# Mutating a nanobody against a DUF3617 family protein

The target, a DUF3617 family protein from Pseudomonadota: MLRSAVLAAGLCLISTAGYCADEKTSGAFVGEGIYSPTTGCKKLKDIESGKATPNIATYPLMLTQEGTRSWEGGCKFESIRETSANTFETKMQCSEGAEEYEETVTFTRLDADRIKVASDGEALVYERCKGLKGTVE

The starting binder, a nanobody: QVQLVESGGGLVQPGGSLRLSCAASRSLTFGYESGWYRQAPGKERESVASHLGGGGTNYADSVKGRFTISRDNAKNTVYLQMNSLKPEDTAVYYCTTYNLMFETESWGQGTQVTVSS

Folding the sequences together gives this model.
């Protein structure tokens, strides 16, 4: 049995033949709700209320436990590693039209309602949207 | 953070063609929208063509059918193919990108296109 718990995962490393299951990881660190940059929460509210029709201009980029989503595609979490308190380095599997590719994105929870999203020297704070019915897909 | 460098401008006769290239300093994958703007002397800058992340494109009415925007993600390059050029297409052409995930906009330095006989 390996005793050195490398910074690994977490669930198991222990052991027996193939015991470590390599599940697809949900983004539990995101918590419940939808996070969106800048004016995204207003865009969602407008769609839910019927004030706007969903299209490329009105549909916001969204972050949930399932990953990111925009009008044209999205990314799902492939692996998640907490690199320090409240900071998660992720590999994401993305699709956009017919293209599929991998991105590395770092998420830092700032508080109950804010997550900083970063990649390749760029960063933006996403805010949890409040008062939504949850009907926008 | 994305640096953009345009090339391919120059002097061309009416009816001719040019292909502009815009090399990006990093991958233009999911979350990037790209476009071309132009500014003629004494005029406001105007959108010419846009390449939306999901493959959609938009063109100014004045260039529809003559100009084609495309993106080669393997080369981190956006192109503008300009056919049937007219004197009124004379302008400095700027490449732009917008990252949807980070809401950041980048502009190149521009390349001159002159259509004259």
């Amino acid at each position: 049995m390996l005793r050195s718990a490398v910074l690994a995962a977490g669930l198991c490393l222990i052991s027996t033949a193939g015991y470590c299951a390599d599940e697809k990881t949900s983004g539990a660190f995101v918590g419940e709700g939808i996070y969106s940059p800048t004016t995204g929460c207003k865009k969602l509210k407008d769609i839910e209320s019927g004030k706007a029709t969903p299209n490329i201009a009105t549909y916001p980029l969204m972050l949930t436990q399932e990953g990111t989503r925009s009008w044209e595609g999205g990314c799902k979490f492939e692996s998640i590693r907490e690199t320090s308190a409240n900071t998660f380095e992720t590999k994401m599997q993305c699709s956009e039209g017919a293209e599929e590719y991998e991105e590395t994105v770092t998420f830092t929870r700032l508080d109950a309602d804010r997550i900083k999203v970063a990649s390749d020297g760029e960063a933006l704070v996403y805010e949890r949207c409040k008062g939504l019915k949850g009907t926008v897909e | 953070q994305v640096q953009l460098v345009e090339s391919g401008g120059g002097l061309v006769q009416p009816g001719g063609s040019l292909r502009l290239s815009c090399a990006a300093s990093r991958s233009l994958t999911f979350g990037y929208e790209s476009g071309w703007y132009r500014q003629a002397p004494g005029k406001e800058r105007e959108s010419v063509a846009s390449h939306l992340g999901g493959g959609g494109t938009n063109y100014a009415d004045s260039v529809k059918g003559r100009f084609t925007i495309s993106r080669d993600n393997a080369k981190n390059t956006v192109y503008l193919q300009m056919n049937s050029l007219k004197p009124e297409d004379t302008a400095v052409y700027y490449c732009t990108t917008y990252n949807l995930m980070f809401e950041t906009e980048s502009w190149g330095q521009g390349t001159q296109v002159t259509v004259s006989s």

The site combines target strands, carrying E96, E99, Y101, V117 and Y126, with loops carrying P37, I56, L61 and E72. It offers both acidic and nonpolar surfaces.

All structures and binding changes here come from a model's predictions, not from measurement. Numbering is sequential along each chain rather than following an antibody scheme. Target residues are marked as such, and all others belong to the binder.

## F30G+L52Y

Q: What happens with F30G in CDR1 and L52Y in CDR2?

A: The variant is favored by the calculation and becomes the running best. F30 lay against target G74, C75, E96 and Y101, whereas glycine only grazes target E99 and Y101. The backbone hydrogen bond to target Y101 passes to G31, and Y52 rests on target I56 as leucine did. A more flexible CDR1 may settle better, but neither mutation can be credited alone.

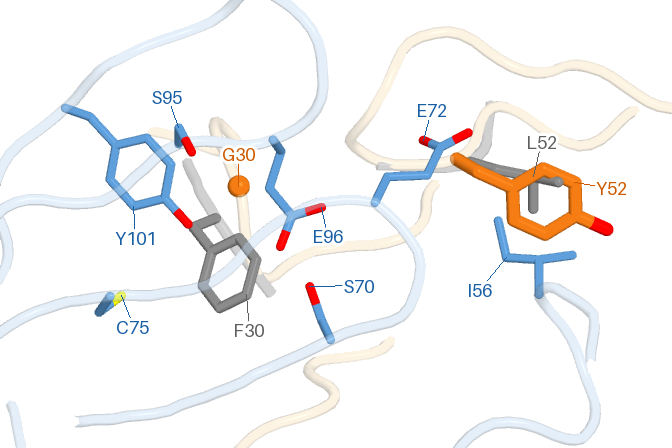
F30G+L52Y near target I56, E96 and Y101, with old side chains gray, new ones orange and target residues blue. Each close-up shows one of several predicted models, with close polar atoms joined by dashes; the discussion ignores those that don't recur across predictions.

## L100A+T104N

Q: How does L100A+T104N, in CDR3, compare?

A: It is expected to be a weaker binder and is set aside. Alanine, like leucine, makes only glancing contact around target L61. N104 keeps threonine's hydrogen bond to target E122 but not its packing, and M101 leaves target V105. A looser CDR3 fit may be the cost.

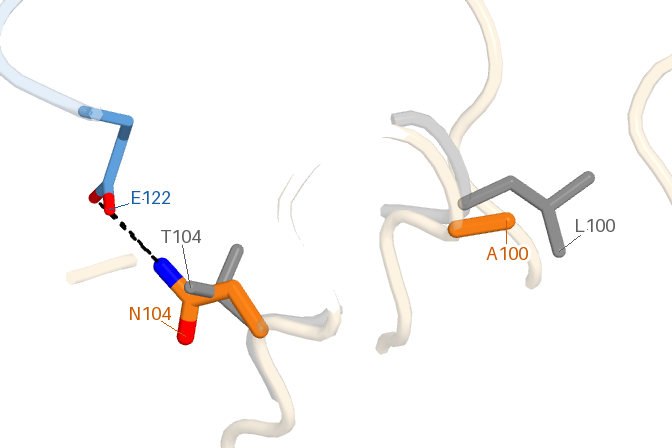
L100A+T104N with target E122.

## T29V+G56S

Q: What comes of T29V in CDR1 with G56S in CDR2?

A: The pair is predicted to stabilize the complex, and both mutations join the running best. Valine keeps threonine's contact with target Y101, a suitable partner for a nonpolar side chain, though not that with target E99. S56 hydrogen-bonds to target E72, where glycine had no lasting contact, and G31's backbone bond moves to target E96. The serine bond plausibly helps, but it is not tested alone.

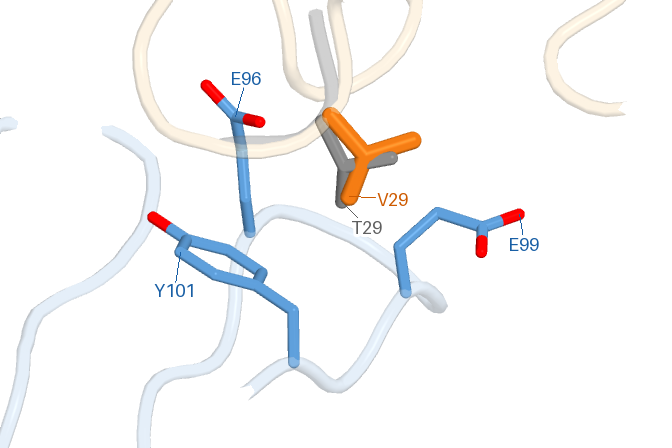
T29V beside target E96, E99 and Y101.

## G54P

Q: How does G54P fare in CDR2?

A: The calculation disfavors it, so glycine stays. The backbone hydrogen bond from G54 to target E72 gives way to proline packing against target E96. Framework R71 gains a salt bridge to target E96, while N73 loses its bond to target E99. Proline lacks a backbone NH and restricts loop shape, either of which could matter.

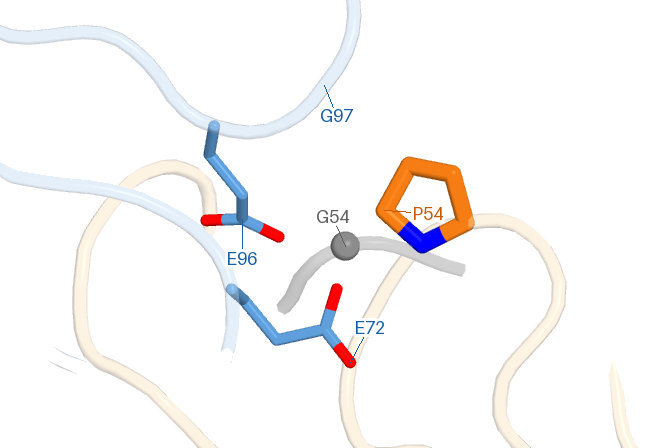
G54P among target E72, E96 and G97.

## Y52L+S56R

Q: What does Y52L+S56R do in CDR2?

A: Weaker binding is expected, and neither mutation is kept. Leucine still contacts target I56. Arginine replaces serine's hydrogen bond with salt bridges to target E72 and E96, but the backbone bonds from G54 and G31 to those glutamates disappear. Matching charges may not repay that disturbance, or the loss of tyrosine may be responsible.

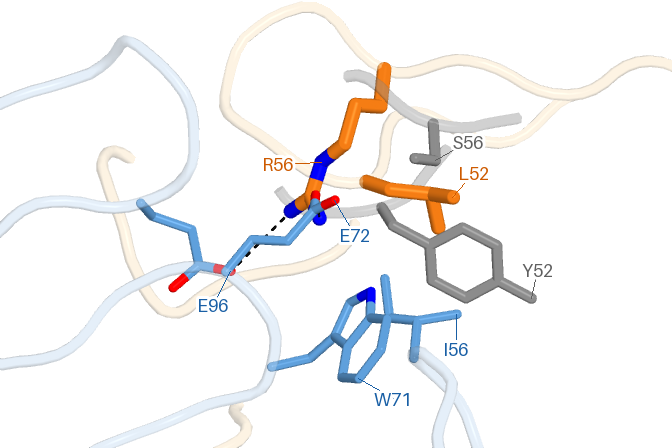
Y52L+S56R with target I56, W71, E72 and E96.

## G54D+E103K

Q: What follows from G54D in CDR2 plus E103K in CDR3?

A: The pair is predicted to destabilize the complex greatly and is dropped. The model cannot place this binder reliably, so only the old contacts offer clues. Aspartate puts negative charge where G54 bonded to target E72, which could be repulsive. Lysine reverses the charge of a glutamate that lay against target P37 and L124 and hydrogen-bonded to target T38.

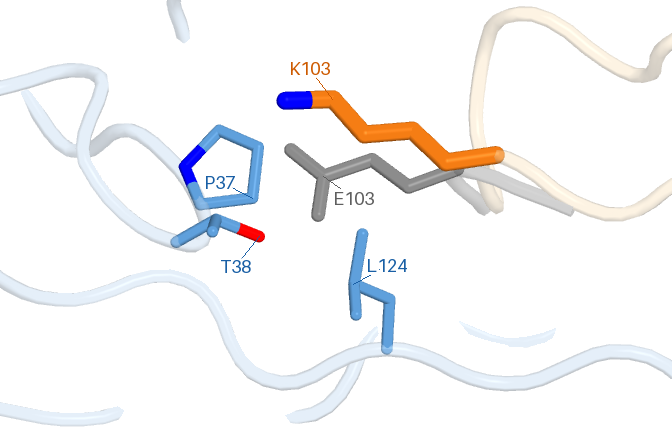
E103K beside target P37, T38 and L124.

## G31S+E103L

Q: How is G31S in CDR1 received alongside E103L in CDR3?

A: This variant is disfavored by the calculation, leaving the running best unchanged. S31 loses glycine's backbone bond to target E96 and only brushes target Y101. Leucine preserves the packing against target P37 and L124, but its side chain cannot hydrogen-bond to target T38. That polar contact may matter, though the two effects cannot be separated.

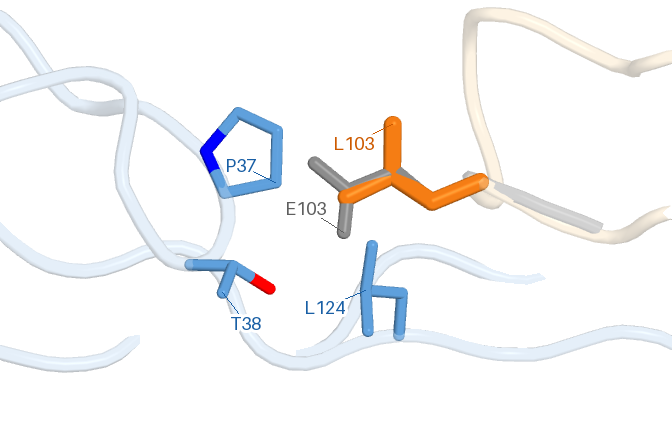
E103L with target P37, T38 and L124.

## R26S+L100G

Q: What is the effect of R26S in CDR1 with L100G in CDR3?

A: The result is expected to be a weaker binder and is not carried forward. Serine gives up arginine's salt bridge to target D120. Glycine only skims the area around target L61, and M101 again leaves target V105, as it did with L100A+T104N. Leucine may therefore support its neighbor despite making little contact itself.

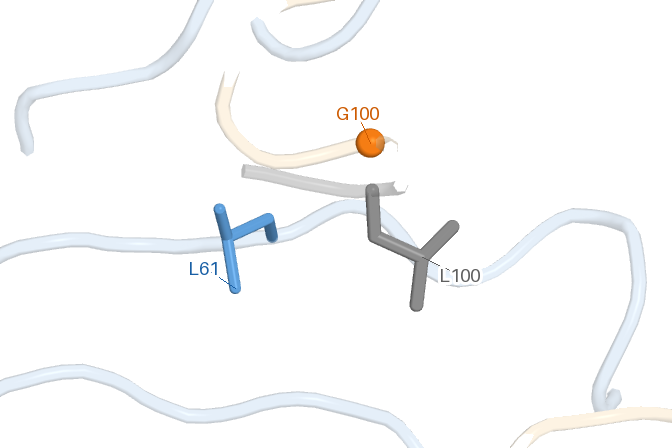
L100G near target L61.

## G55Y

Q: What does G55Y bring to CDR2?

A: It is predicted to destabilize the complex, so G55 remains. Glycine hardly reached target E72, while tyrosine lies against target E72 and G97. However, both G54 and S56 lose their hydrogen bonds to that glutamate, suggesting that the ring gains contact at its neighbors' expense.

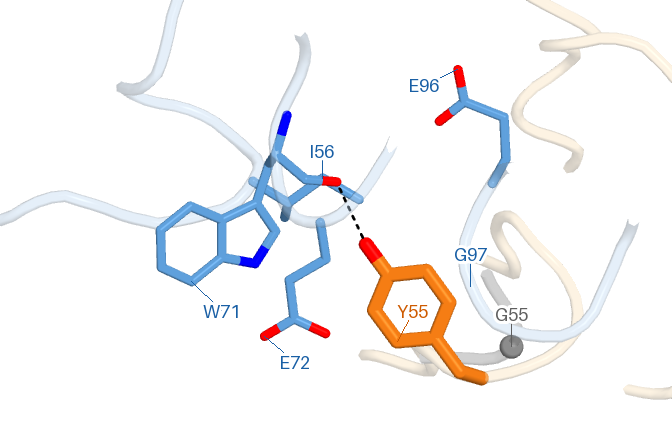
G55Y amid target I56, W71, E72, E96 and G97.

## F102N

Q: How does the binder respond to F102N in CDR3?

A: The calculation strongly disfavors it, and phenylalanine is retained. The ring covered target V117, A118, S119, E122 and A123; with asparagine, no dependable binding arrangement emerges. A small polar amide probably cannot replace that broad nonpolar contact. Since this is the only mutation, it points to F102 as an anchor.

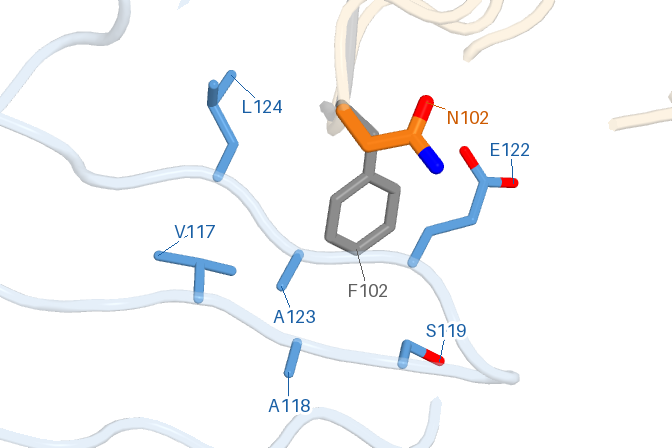
F102N laid onto the earlier design's pose, with target V117, A118, S119, E122, A123 and L124.

## L28N

Q: Where does L28N in CDR1 lead?

A: It gives an expected weaker binder, and leucine stays. L28 had no consistent target contact. Asparagine reaches target Y101, but V29 loses its contact with that ring. Exchanging a nonpolar partner for a polar one may suit the aromatic surface poorly.

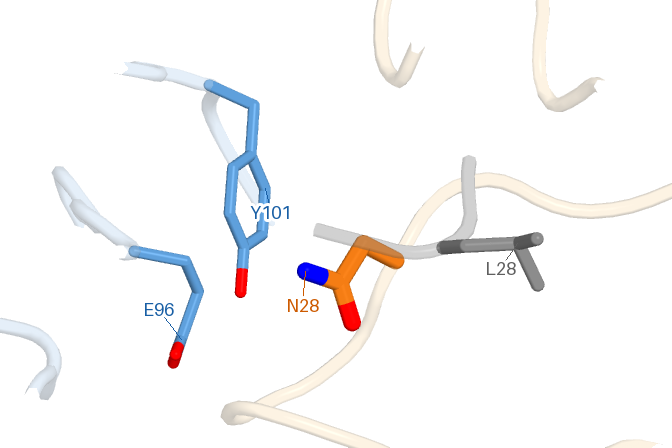
L28N near target E96 and Y101, with the old binder laid onto the new pose.

## G31I

Q: What happens with G31I in CDR1?

A: It is predicted to stabilize the complex and enters the running best. Isoleucine loses glycine's backbone bond to target E96 and makes no sustained contact itself. The salt bridge from R26 to target D120 and the bond from G54 to target E72 also go. In exchange, Y32 hydrogen-bonds to the backbone of target I56 and packs against target E96, while Y52 reaches target A57. The benefit seems indirect: a branched side chain may shape the loop so that the tyrosines fit better.

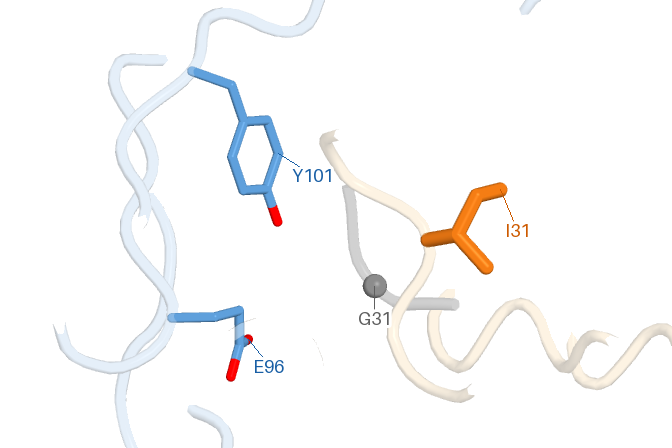
G31I with target E96 and Y101.

## G30V+Y32L

Q: How does G30V+Y32L, in CDR1, compare?

A: It is expected to be a much weaker binder and is discarded. Valine contacts target Y101 more fully than glycine did. Leucine touches target I56 but loses tyrosine's hydrogen bond there and its packing against target E96. Y52 leaves target A57, and R71 and N73 release target E99. New salt bridges from R26 to target E103 and D120 apparently do not compensate, though either mutation could drive the loss.

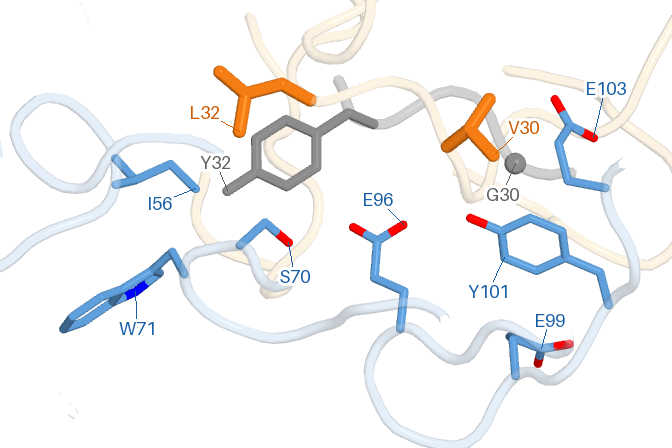
G30V+Y32L with target I56, E96, E99, Y101 and E103.

## G53Y+F102R

Q: What results from G53Y in CDR2 and F102R in CDR3?

A: The pair is heavily disfavored by the calculation and is left behind. The binder docks differently. G53 lightly touched target E96 and E99, whereas Y53 bonds to the backbone of target D120. R102 abandons the patch around target V117, contacting target Y101 and forming a salt bridge with target E103. This fits an anchoring role for phenylalanine, although bulk at position 53 may contribute.

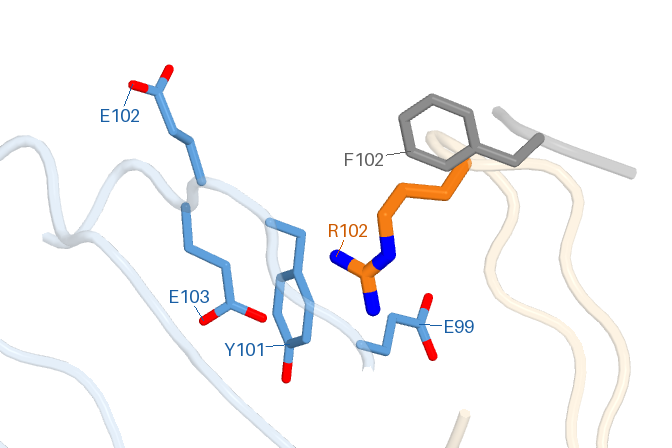
F102R near target E99, Y101, E102 and E103, with the old binder laid onto the new pose.

## S56N+E103F

Q: What about S56N in CDR2 with E103F in CDR3?

A: A large destabilization is predicted, and the running best stands. No trustworthy complex is modelled, so the cause is uncertain. Asparagine replaces the serine bonded to target E72. Phenylalanine replaces the glutamate that, in the running best, hydrogen-bonds to target T39 between contacts with target P37 and L124; its ring cannot supply that bond.

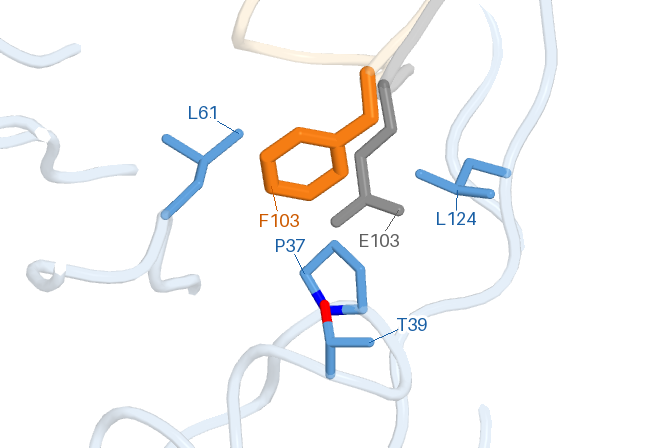
E103F beside target P37, T39, L61 and L124.

## The resulting design

The overall best carries T29V+F30G+G31I+L52Y+G56S. It is expected to be a much stronger binder than the start, and its interface is modelled with confidence.

Its sequence: QVQLVESGGGLVQPGGSLRLSCAASRSLVGIYESGWYRQAPGKERESVASHYGGGSTNYADSVKGRFTISRDNAKNTVYLQMNSLKPEDTAVYYCTTYNLMFETESWGQGTQVTVSS

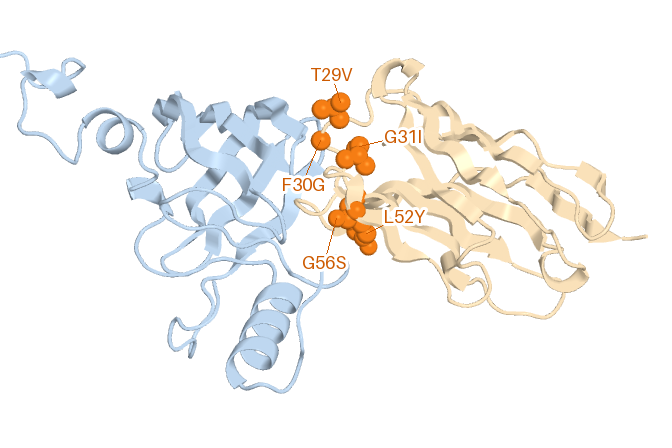
The final complex, with the target pale blue, the binder pale orange and side chains differing from the start shown as orange spheres.

## What this target wants

In CDR3, the predictions favor the aromatic F102 over target V117, A118, S119, E122 and A123. Beside it, nonpolar L100 and M101 meet target L61, with M101 also covering target V105 and V117 and forming a backbone bond to target Y126. E103 and T104 combine packing with hydrogen bonds to target T39 and E122, respectively. Every variant replacing E103 is disfavored, though each carries a second mutation.

In CDR1 and CDR2, the predictions favor nonpolar V29 against target Y101, tyrosines at 32 and 52 around target I56, and a small hydrogen-bond donor at 56 for target E72. L28 and I31 appear to help indirectly, while framework R71 and N73 engage target E99.

The calculations argue against polar or charged replacements for F102, proline at 54 and a large ring at 55. They also caution against chasing salt bridges on this acidic surface, since several variants gain them and are still predicted to bind more weakly.